User: What is the target?

Expert: It is pyridoxamine 5'-phosphate oxidase from Gammaproteobacteria, possibly just one domain of the protein.

User: Here are the sequences.

Target: MPKRMSISERESFLSEVQVGIVGIDEKKRSPRIVPLWYSFDPNIGITIIVKESSKKLKLLKLAMRFSICVQKATLPYKHVSVQGPIVDIRPCDDLIDLSKMVYRYMGDVAGTEYLNERSPEKSVVLVMKPEKWITADYT

Starting minibinder, 84 residues: MSASANQGFEDTKRKILQTIDQMRKADEPSAQAIKNLQDLYDKVDAAQEAAATGASGANEAEQQETADRLGRRLPYELIADMYM

Modelled complex:
Amino acid sequence: MPKRMSISERESFLSEVQVGIVGIDEKKRSPRIVPLWYSFDPNIGITIIVKESSKKLKLLKLAMRFSICVQKATLPYKHVSVQGPIVDIRPCDDLIDLSKMVYRYMGDVAGTEYLNERSPEKSVVLVMKPEKWITADYT
Amino acid sequence: MSASANQGFEDTKRKILQTIDQMRKADEPSAQAIKNLQDLYDKVDAAQEAAATGASGANEAEQQETADRLGRRLPYELIADMYM
């Protein structure tokens, strides 16, 4: 029987390094579903970084909210879904915002090389304030 | 230039061209991602020429490191396209 996670359990699970599946409203169609890197801080919310020229950004700005689902695909199964309004949209700073996300997913060595070698692109930071949670822990 | 480094540069250039071709056929092609890969191709080609002519001044180990590092940039461009 799956258990509902406590606040600390769901926050710990979101802090693990996992790709988030993000749902973005698309008025005349089912939500667009995309994989994204994300970060979580309980005092800030859920942060994503998307390219400035992307269709994702256009849809996000129109919806001003998104959903994200994160799962453990091996036993014991777990998932956390959370949705809420976007409360901050700002240009991505490569040294502050991008570097933290890169180090989270790639680690220090590969992340440093990526940051030094990648093609620069304008990106946008969006922060969502968690509003509604759905959790399951099959431990 | 070492044969191993030269093969690394050639393999990377071939993979970049293949990736560009596949991206042009994608459901939602990204002009910026394709341009980034075209720029990467040019950088790999220039580094290969510098190594071949001795203009870089790099020994064989440094040539191999450059080839390996530039080869890793292809997946870096794909990561940005996939997850951001």

What does the site look like?

Expert: The target offers a hydrophobic patch around V19, P35 and W37, a helical stretch carrying M106, E113, Y114 and E117, and a loop from R118 to E121. The binder meets it mainly with helix 3, helped by helix 2. Every structure and outcome here is a computed prediction, with no assay behind it. Each candidate is compared with the parent, the best design so far.

User: Where does E77→S/I79→L/M82→L land relative to the parent?

Expert: Far below it in predicted binding. In the parent, binder E77 hydrogen-bonds to target S119, including its backbone, while binder I79 rests against target W37 and binder M82 grazes target P35. The candidate has no reliable binding pose. Serine may be too short to reach the loop, but the leucines could also be responsible.

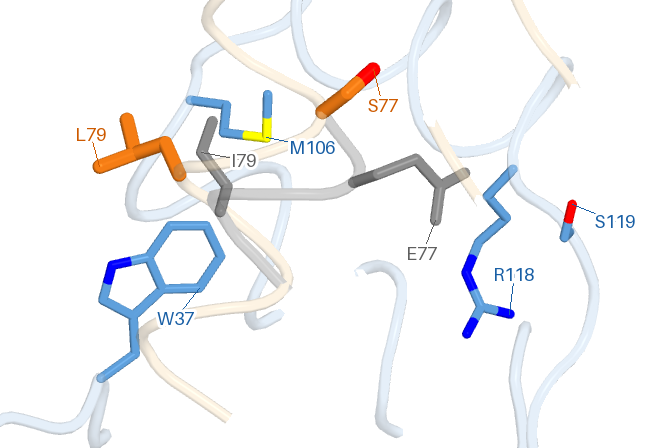
E77→S and I79→L near target W37, M106, R118 and S119, with old side chains gray, new ones orange and target residues blue. Each close-up shows one of several predicted models, with close polar atoms joined by dashes; the text counts only contacts that most of the models share.

User: Is R69→Q/R73→K something I'd regret ordering?

Expert: Probably, as predicted binding gets worse. Both binder arginines engage target E117, R69 through a salt bridge and R73 through a hydrogen bond to its backbone. Neutral Q69 hardly reaches it. K73 supplies a salt bridge but drops the backbone bond, which suggests that charge alone does not replace the arginine pair.

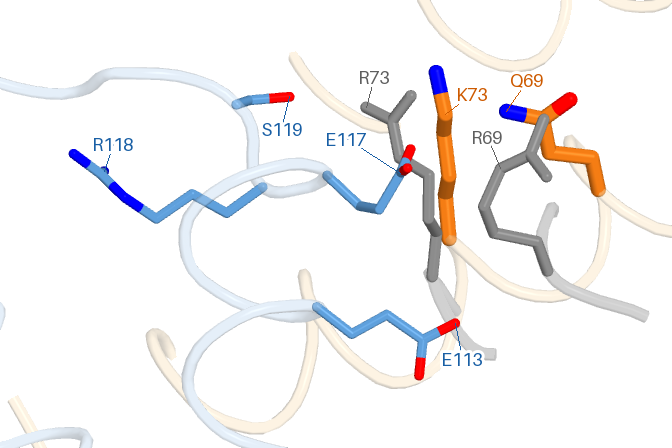
R69→Q and R73→K near target E113, E117, R118 and S119.

User: Sort T19→L/E77→S/D81→Y into stronger binder, weaker binder or no change.

Expert: A much weaker binder, by prediction. Binder T19 has no lasting target contact, but the other mutations remove the glutamate that holds target S119 and the aspartate that pairs with target K51. No dependable pose emerges. E77→S again accompanies a large loss, though never by itself.

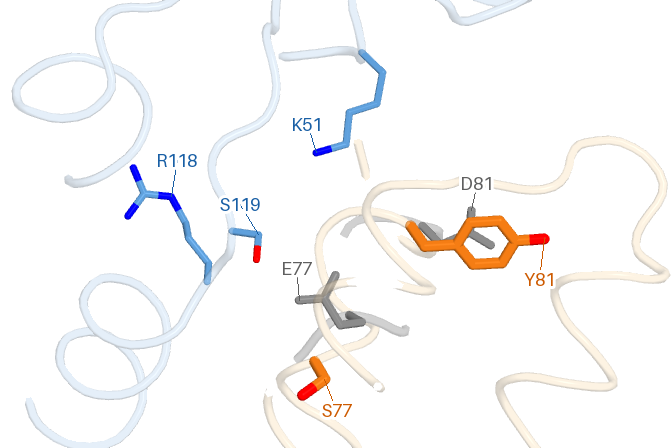
E77→S and D81→Y near target K51, R118 and S119.

User: Is the S4→A/Q7→A candidate a stronger binder?

Expert: No, it is expected to bind about as well. Neither helix 1 position holds a contact with the target before or after, so these side chains seem to matter little. The parent stays.

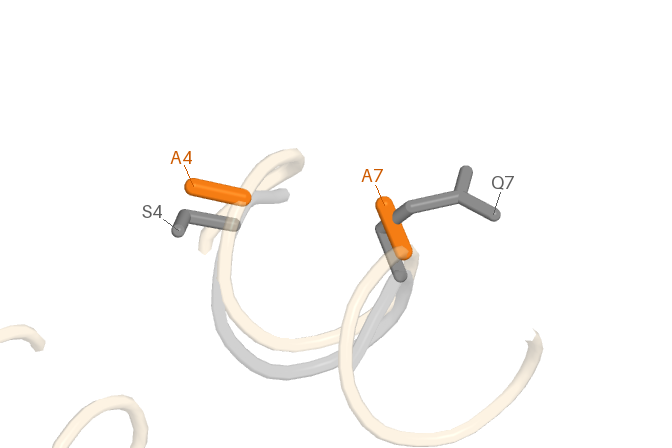
S4→A and Q7→A, with no target residue close enough to draw.

User: How does R69→I/R72→Q compare with the parent?

Expert: It is predicted to fall far below. Binder R69 and R72 form salt bridges with target E117 and E113, respectively. With both charges gone, the binder has no convincing placement, which suggests that this acidic face needs positive partners.

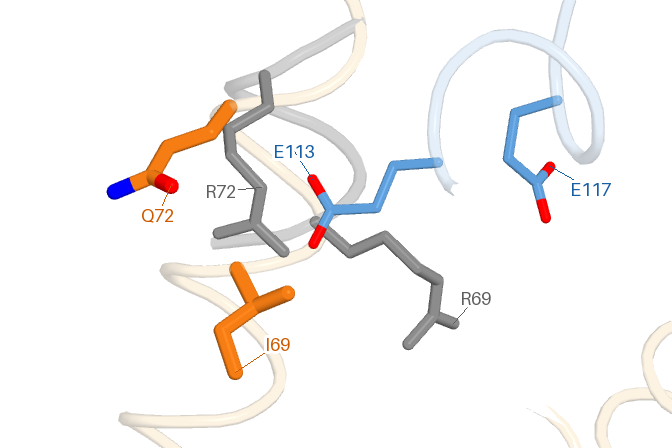
R69→I and R72→Q near target E113 and E117.

User: Would I regret ordering R73→G/D81→E/M84→I?

Expert: Probably, since modelled binding is much worse. In the parent, binder R73 holds the backbone of target E117, binder D81 pairs with target K51, and the terminal M84 lies against target W37 and L98. The candidate's pose is too uncertain to read. Glycine removes a side chain and can loosen a helix, and branched isoleucine may fit poorly, but the effects cannot be separated.

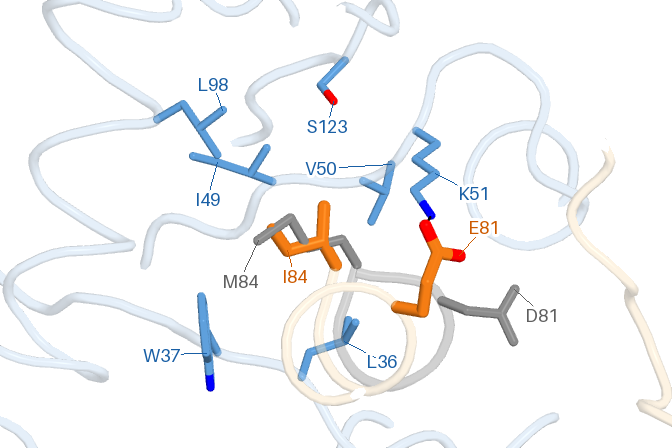
M84→I and D81→E near target L36, W37, I49, V50, K51, L98 and S123.

User: Is Q32→N/R72→G/Y83→L stronger, weaker or unchanged?

Expert: Much weaker in the prediction. Binder residue 32 trades contact with target E121 for a hydrogen bond to target S53, and glycine at 72 gives up the salt bridge to target E113. Binder L83 keeps the tyrosine's backbone hydrogen bond with target W37 and touches P35 and L36, but misses V19. Lost charge and a smaller hydrophobic anchor are both plausible costs.

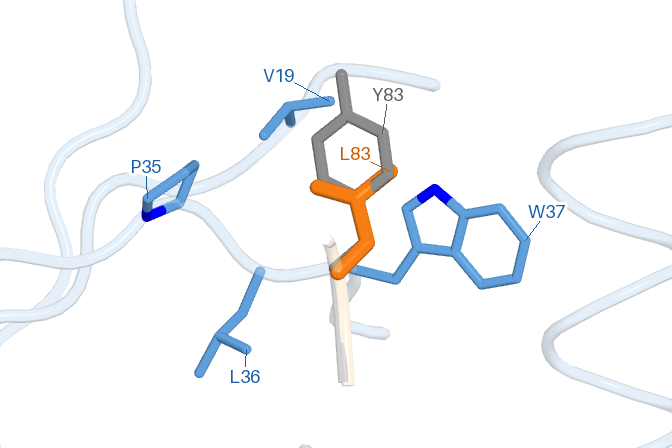
Y83→L near target V19, P35, L36 and W37.

User: Does T19→E/N36→W/N59→T make a stronger binder?

Expert: Yes, it is predicted to be stronger, and it becomes the parent. In helix 2, binder N36 touches target S119 and hydrogen-bonds to E121, whereas W36 gives up that bond and lies along target R118 and S119. Binder positions 19 and 59 stay off the interface. Elsewhere, binder R73 gains a salt bridge to target E117, while binder E28 loses one to target R32. These trades do not clearly explain the gain.

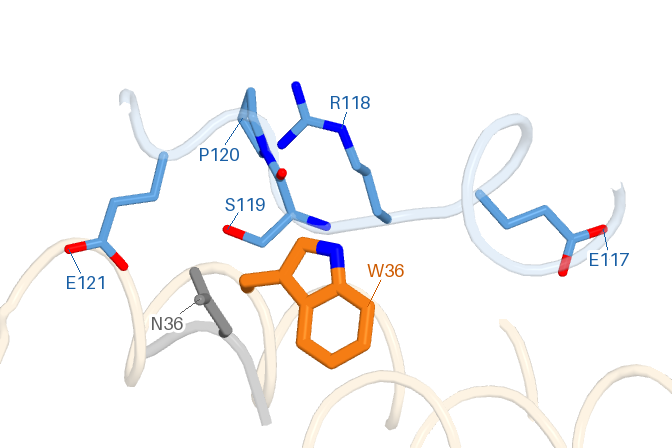
N36→W near target E117, R118, S119, P120 and E121.

User: Where does Y76→N/M82→E/Y83→L land against this parent?

Expert: Below it, as modelled. Binder Y76 spans target M106, A110, E113 and Y114, but asparagine reaches only M106. Binder L83 misses target V19 and L36, and residue 82 remains marginal. The pose shifts, bringing binder helix 1 against target N116 and L95 and breaking the salt bridge from binder R69 to target E117. The broad tyrosine rings may help keep helix 3 seated.

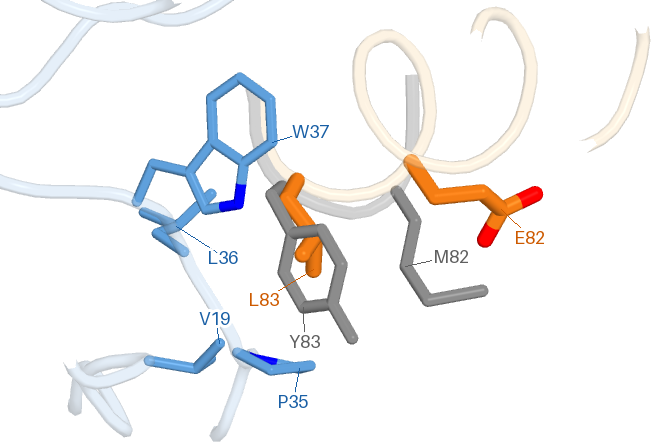
Y83→L and M82→E near target V19, P35, L36 and W37.

User: Is D27→E/A80→M/M82→L an order I'd regret?

Expert: Probably, because computed binding worsens. Binder A80 touches target Y114, and methionine extends that to target W37 and V102. Binder residue 27 stays clear of the target, and 82 still only brushes it. The contacts don't explain the loss, and a longer contact list need not mean a better fit.

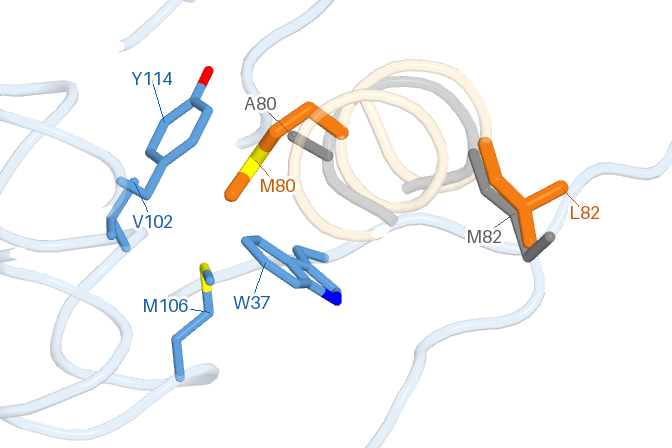
A80→M and M82→L near target W37, V102, M106 and Y114.

User: Which bin does Q32→T/Y76→N/Y83→L belong in: stronger, weaker or no change?

Expert: Weaker, according to the prediction. Binder T32 keeps contact with target E121 and adds P120. However, binder N76 loses target A110 and E113, binder L83 loses target V19, and binder E77 ends up near the like-charged target E121. Shrinking both tyrosines again looks costly, though neither is changed alone.

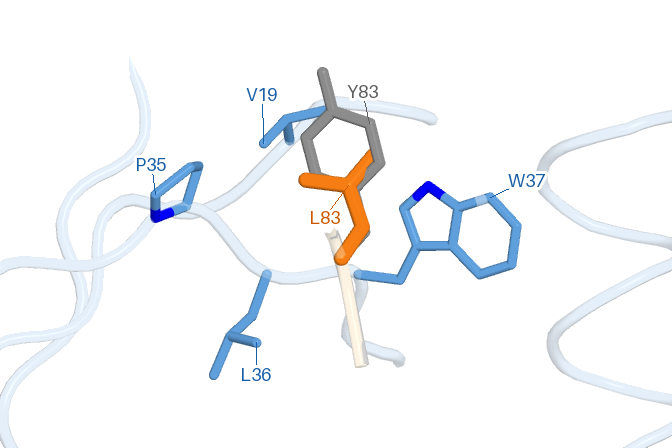
Y83→L near target V19, P35, L36 and W37.

User: Is the A80→V/D81→E candidate a stronger binder?

Expert: Yes, it is stronger by prediction and is carried forward. Binder V80 reaches target W37 as well as the Y114 that alanine touches. Binder E81 loses the aspartate's salt bridge to target K51 and sits near target E121, which looks unfavorable, while binder E28 regains its bridge to target R32. A compact valine filling the space between aromatic rings is a plausible benefit, but the two mutations share the result.

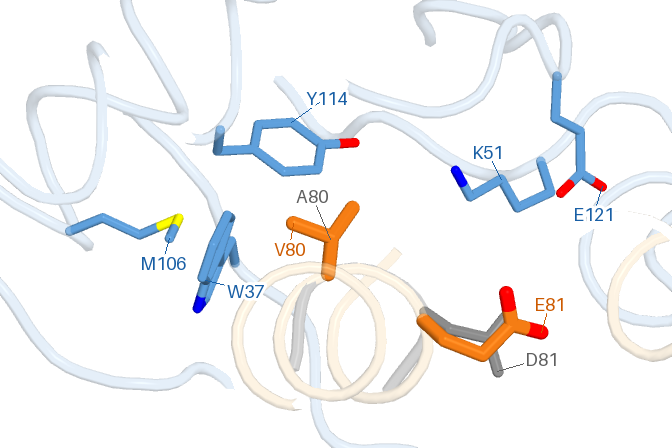
A80→V and D81→E near target W37, K51, M106, Y114 and E121.

User: Where does R73→W/I79→T/M84→Q fall relative to the parent?

Expert: Far below it in the prediction, and with a different pose. Binder residue 73 leaves target E117 for target Q18 and V19. Binder T79 loses target W37. Binder Q84 retains none of the methionine's contacts with target W37, I49 and L98, or its backbone bonds to K51 and K56. Removing a charge and making two hydrophobic anchors polar probably unseats the helix.

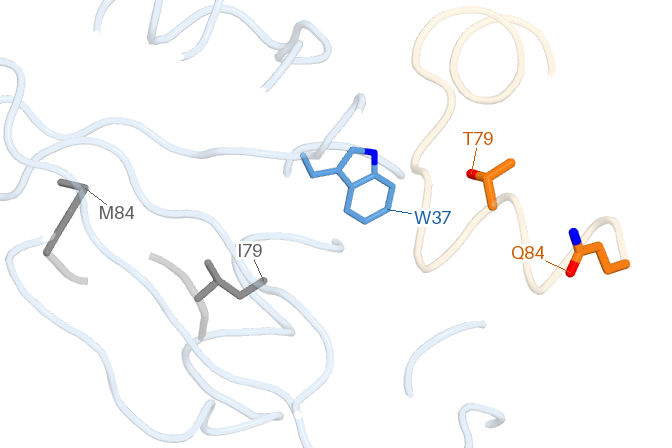
M84→Q and I79→T near target W37, with the old binder laid onto the new pose.

User: Would I regret ordering A5→V/W36→N/Q63→L?

Expert: Not really, as predicted binding is about unchanged. Binder N36 touches target S119, as tryptophan does, and recovers the hydrogen bond to E121. Binder positions 5 and 63 make no lasting contact. Binder E81 pairs with target K51, but binder E77 loses its bond to the target's S119 backbone. Tryptophan appears dispensable, and the parent stays.

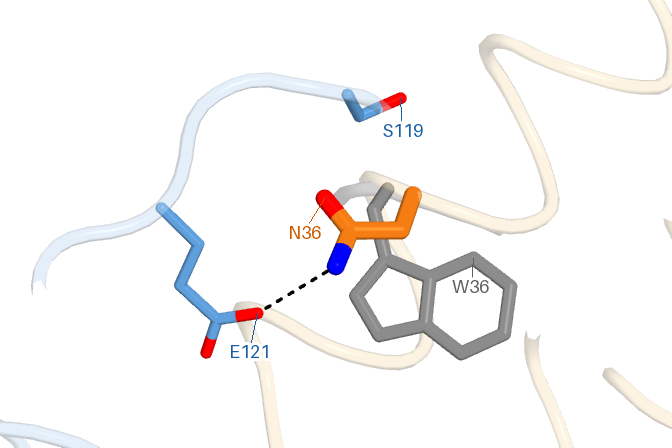
W36→N near target S119 and E121.

User: Sort A5→V/W36→N/G71→A into stronger, weaker or no change.

Expert: No real change is predicted, so the parent stands. Binder N36 swaps contact with target S119 for the E121 hydrogen bond, while binder positions 5 and 71 stay off the target. Binder R73 exchanges its salt bridge with target E117 for bonds to the backbone of E113 and Y114. Alanine generally suits a helix better than glycine, but no net benefit shows.

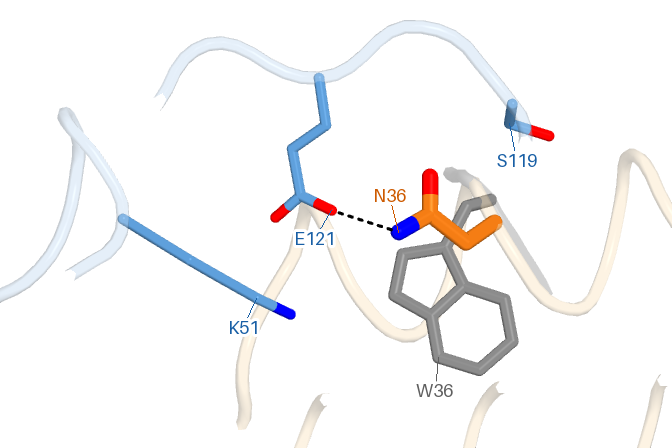
W36→N near target K51, S119 and E121.

User: Is A5→V/W36→N/P75→Q a stronger binder?

Expert: Yes, it is predicted to be stronger and becomes the parent. Binder N36 keeps contact with target S119 and bonds to E121, and binder E81 pairs with target K51. Neither binder position 5 nor 75 holds the target, before or after. Since the other candidates with A5→V/W36→N come out level, P75→Q is the likeliest contributor. Proline lacks the backbone NH that a helix needs, so replacing it may steady helix 3 beside Y76 and E77.

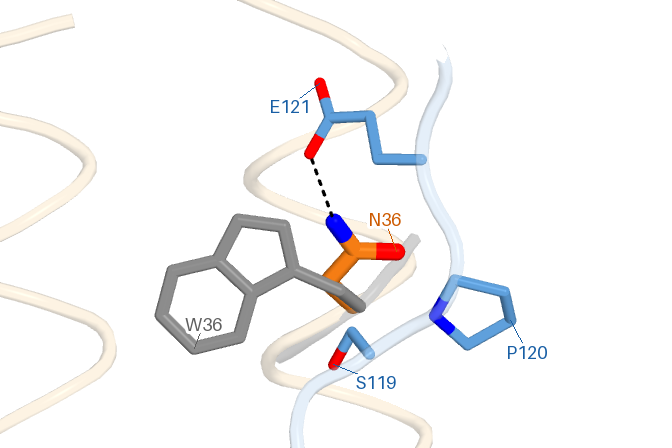
W36→N near target S119, P120 and E121.

User: Which design is best overall?

Expert: That one, which is predicted to bind far better than the start, with a confidently modelled interface. It carries A5→V/T19→E/N59→T/P75→Q/A80→V/D81→E, and position 36 is back to asparagine.

Its sequence is: MSASVNQGFEDTKRKILQEIDQMRKADEPSAQAIKNLQDLYDKVDAAQEAAATGASGATEAEQQETADRLGRRLQYELIVEMYM

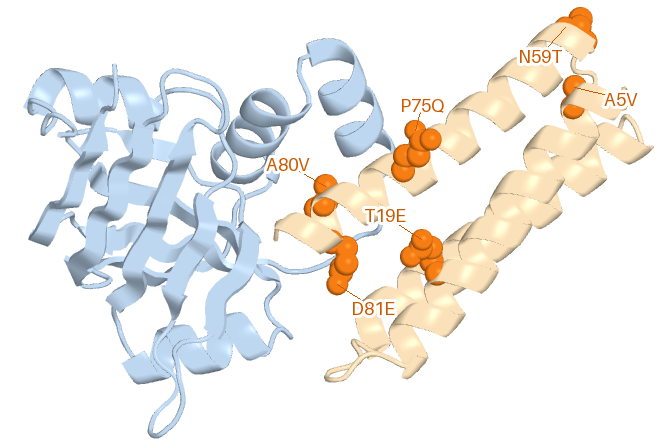
The whole final complex, with the target pale blue, the binder pale orange and side chains that differ from the start as orange spheres.

User: What does this target want from a binder?

Expert: The predictions favor a proline-free helix 3 with hydrophobic anchors. Binder Y76 covers the target's M106 and Y114 region, and binder Y83 covers target V19, P35 and W37. Binder I79 and a compact V80 sit against target W37, and binder M84 reaches target I49 and L98.

Around these, they favor arginines at binder 69, 72 and 73 facing target E113 and E117, glutamate at binder 77 for target S119, and an acidic residue at binder 81 near target K51. Binder 36 accepts asparagine or tryptophan.

They argue against stripping those arginines, shortening E77, shrinking the tyrosines or making binder 79 and 84 polar. Because the mutations come in groups, these preferences remain inferences for any single position.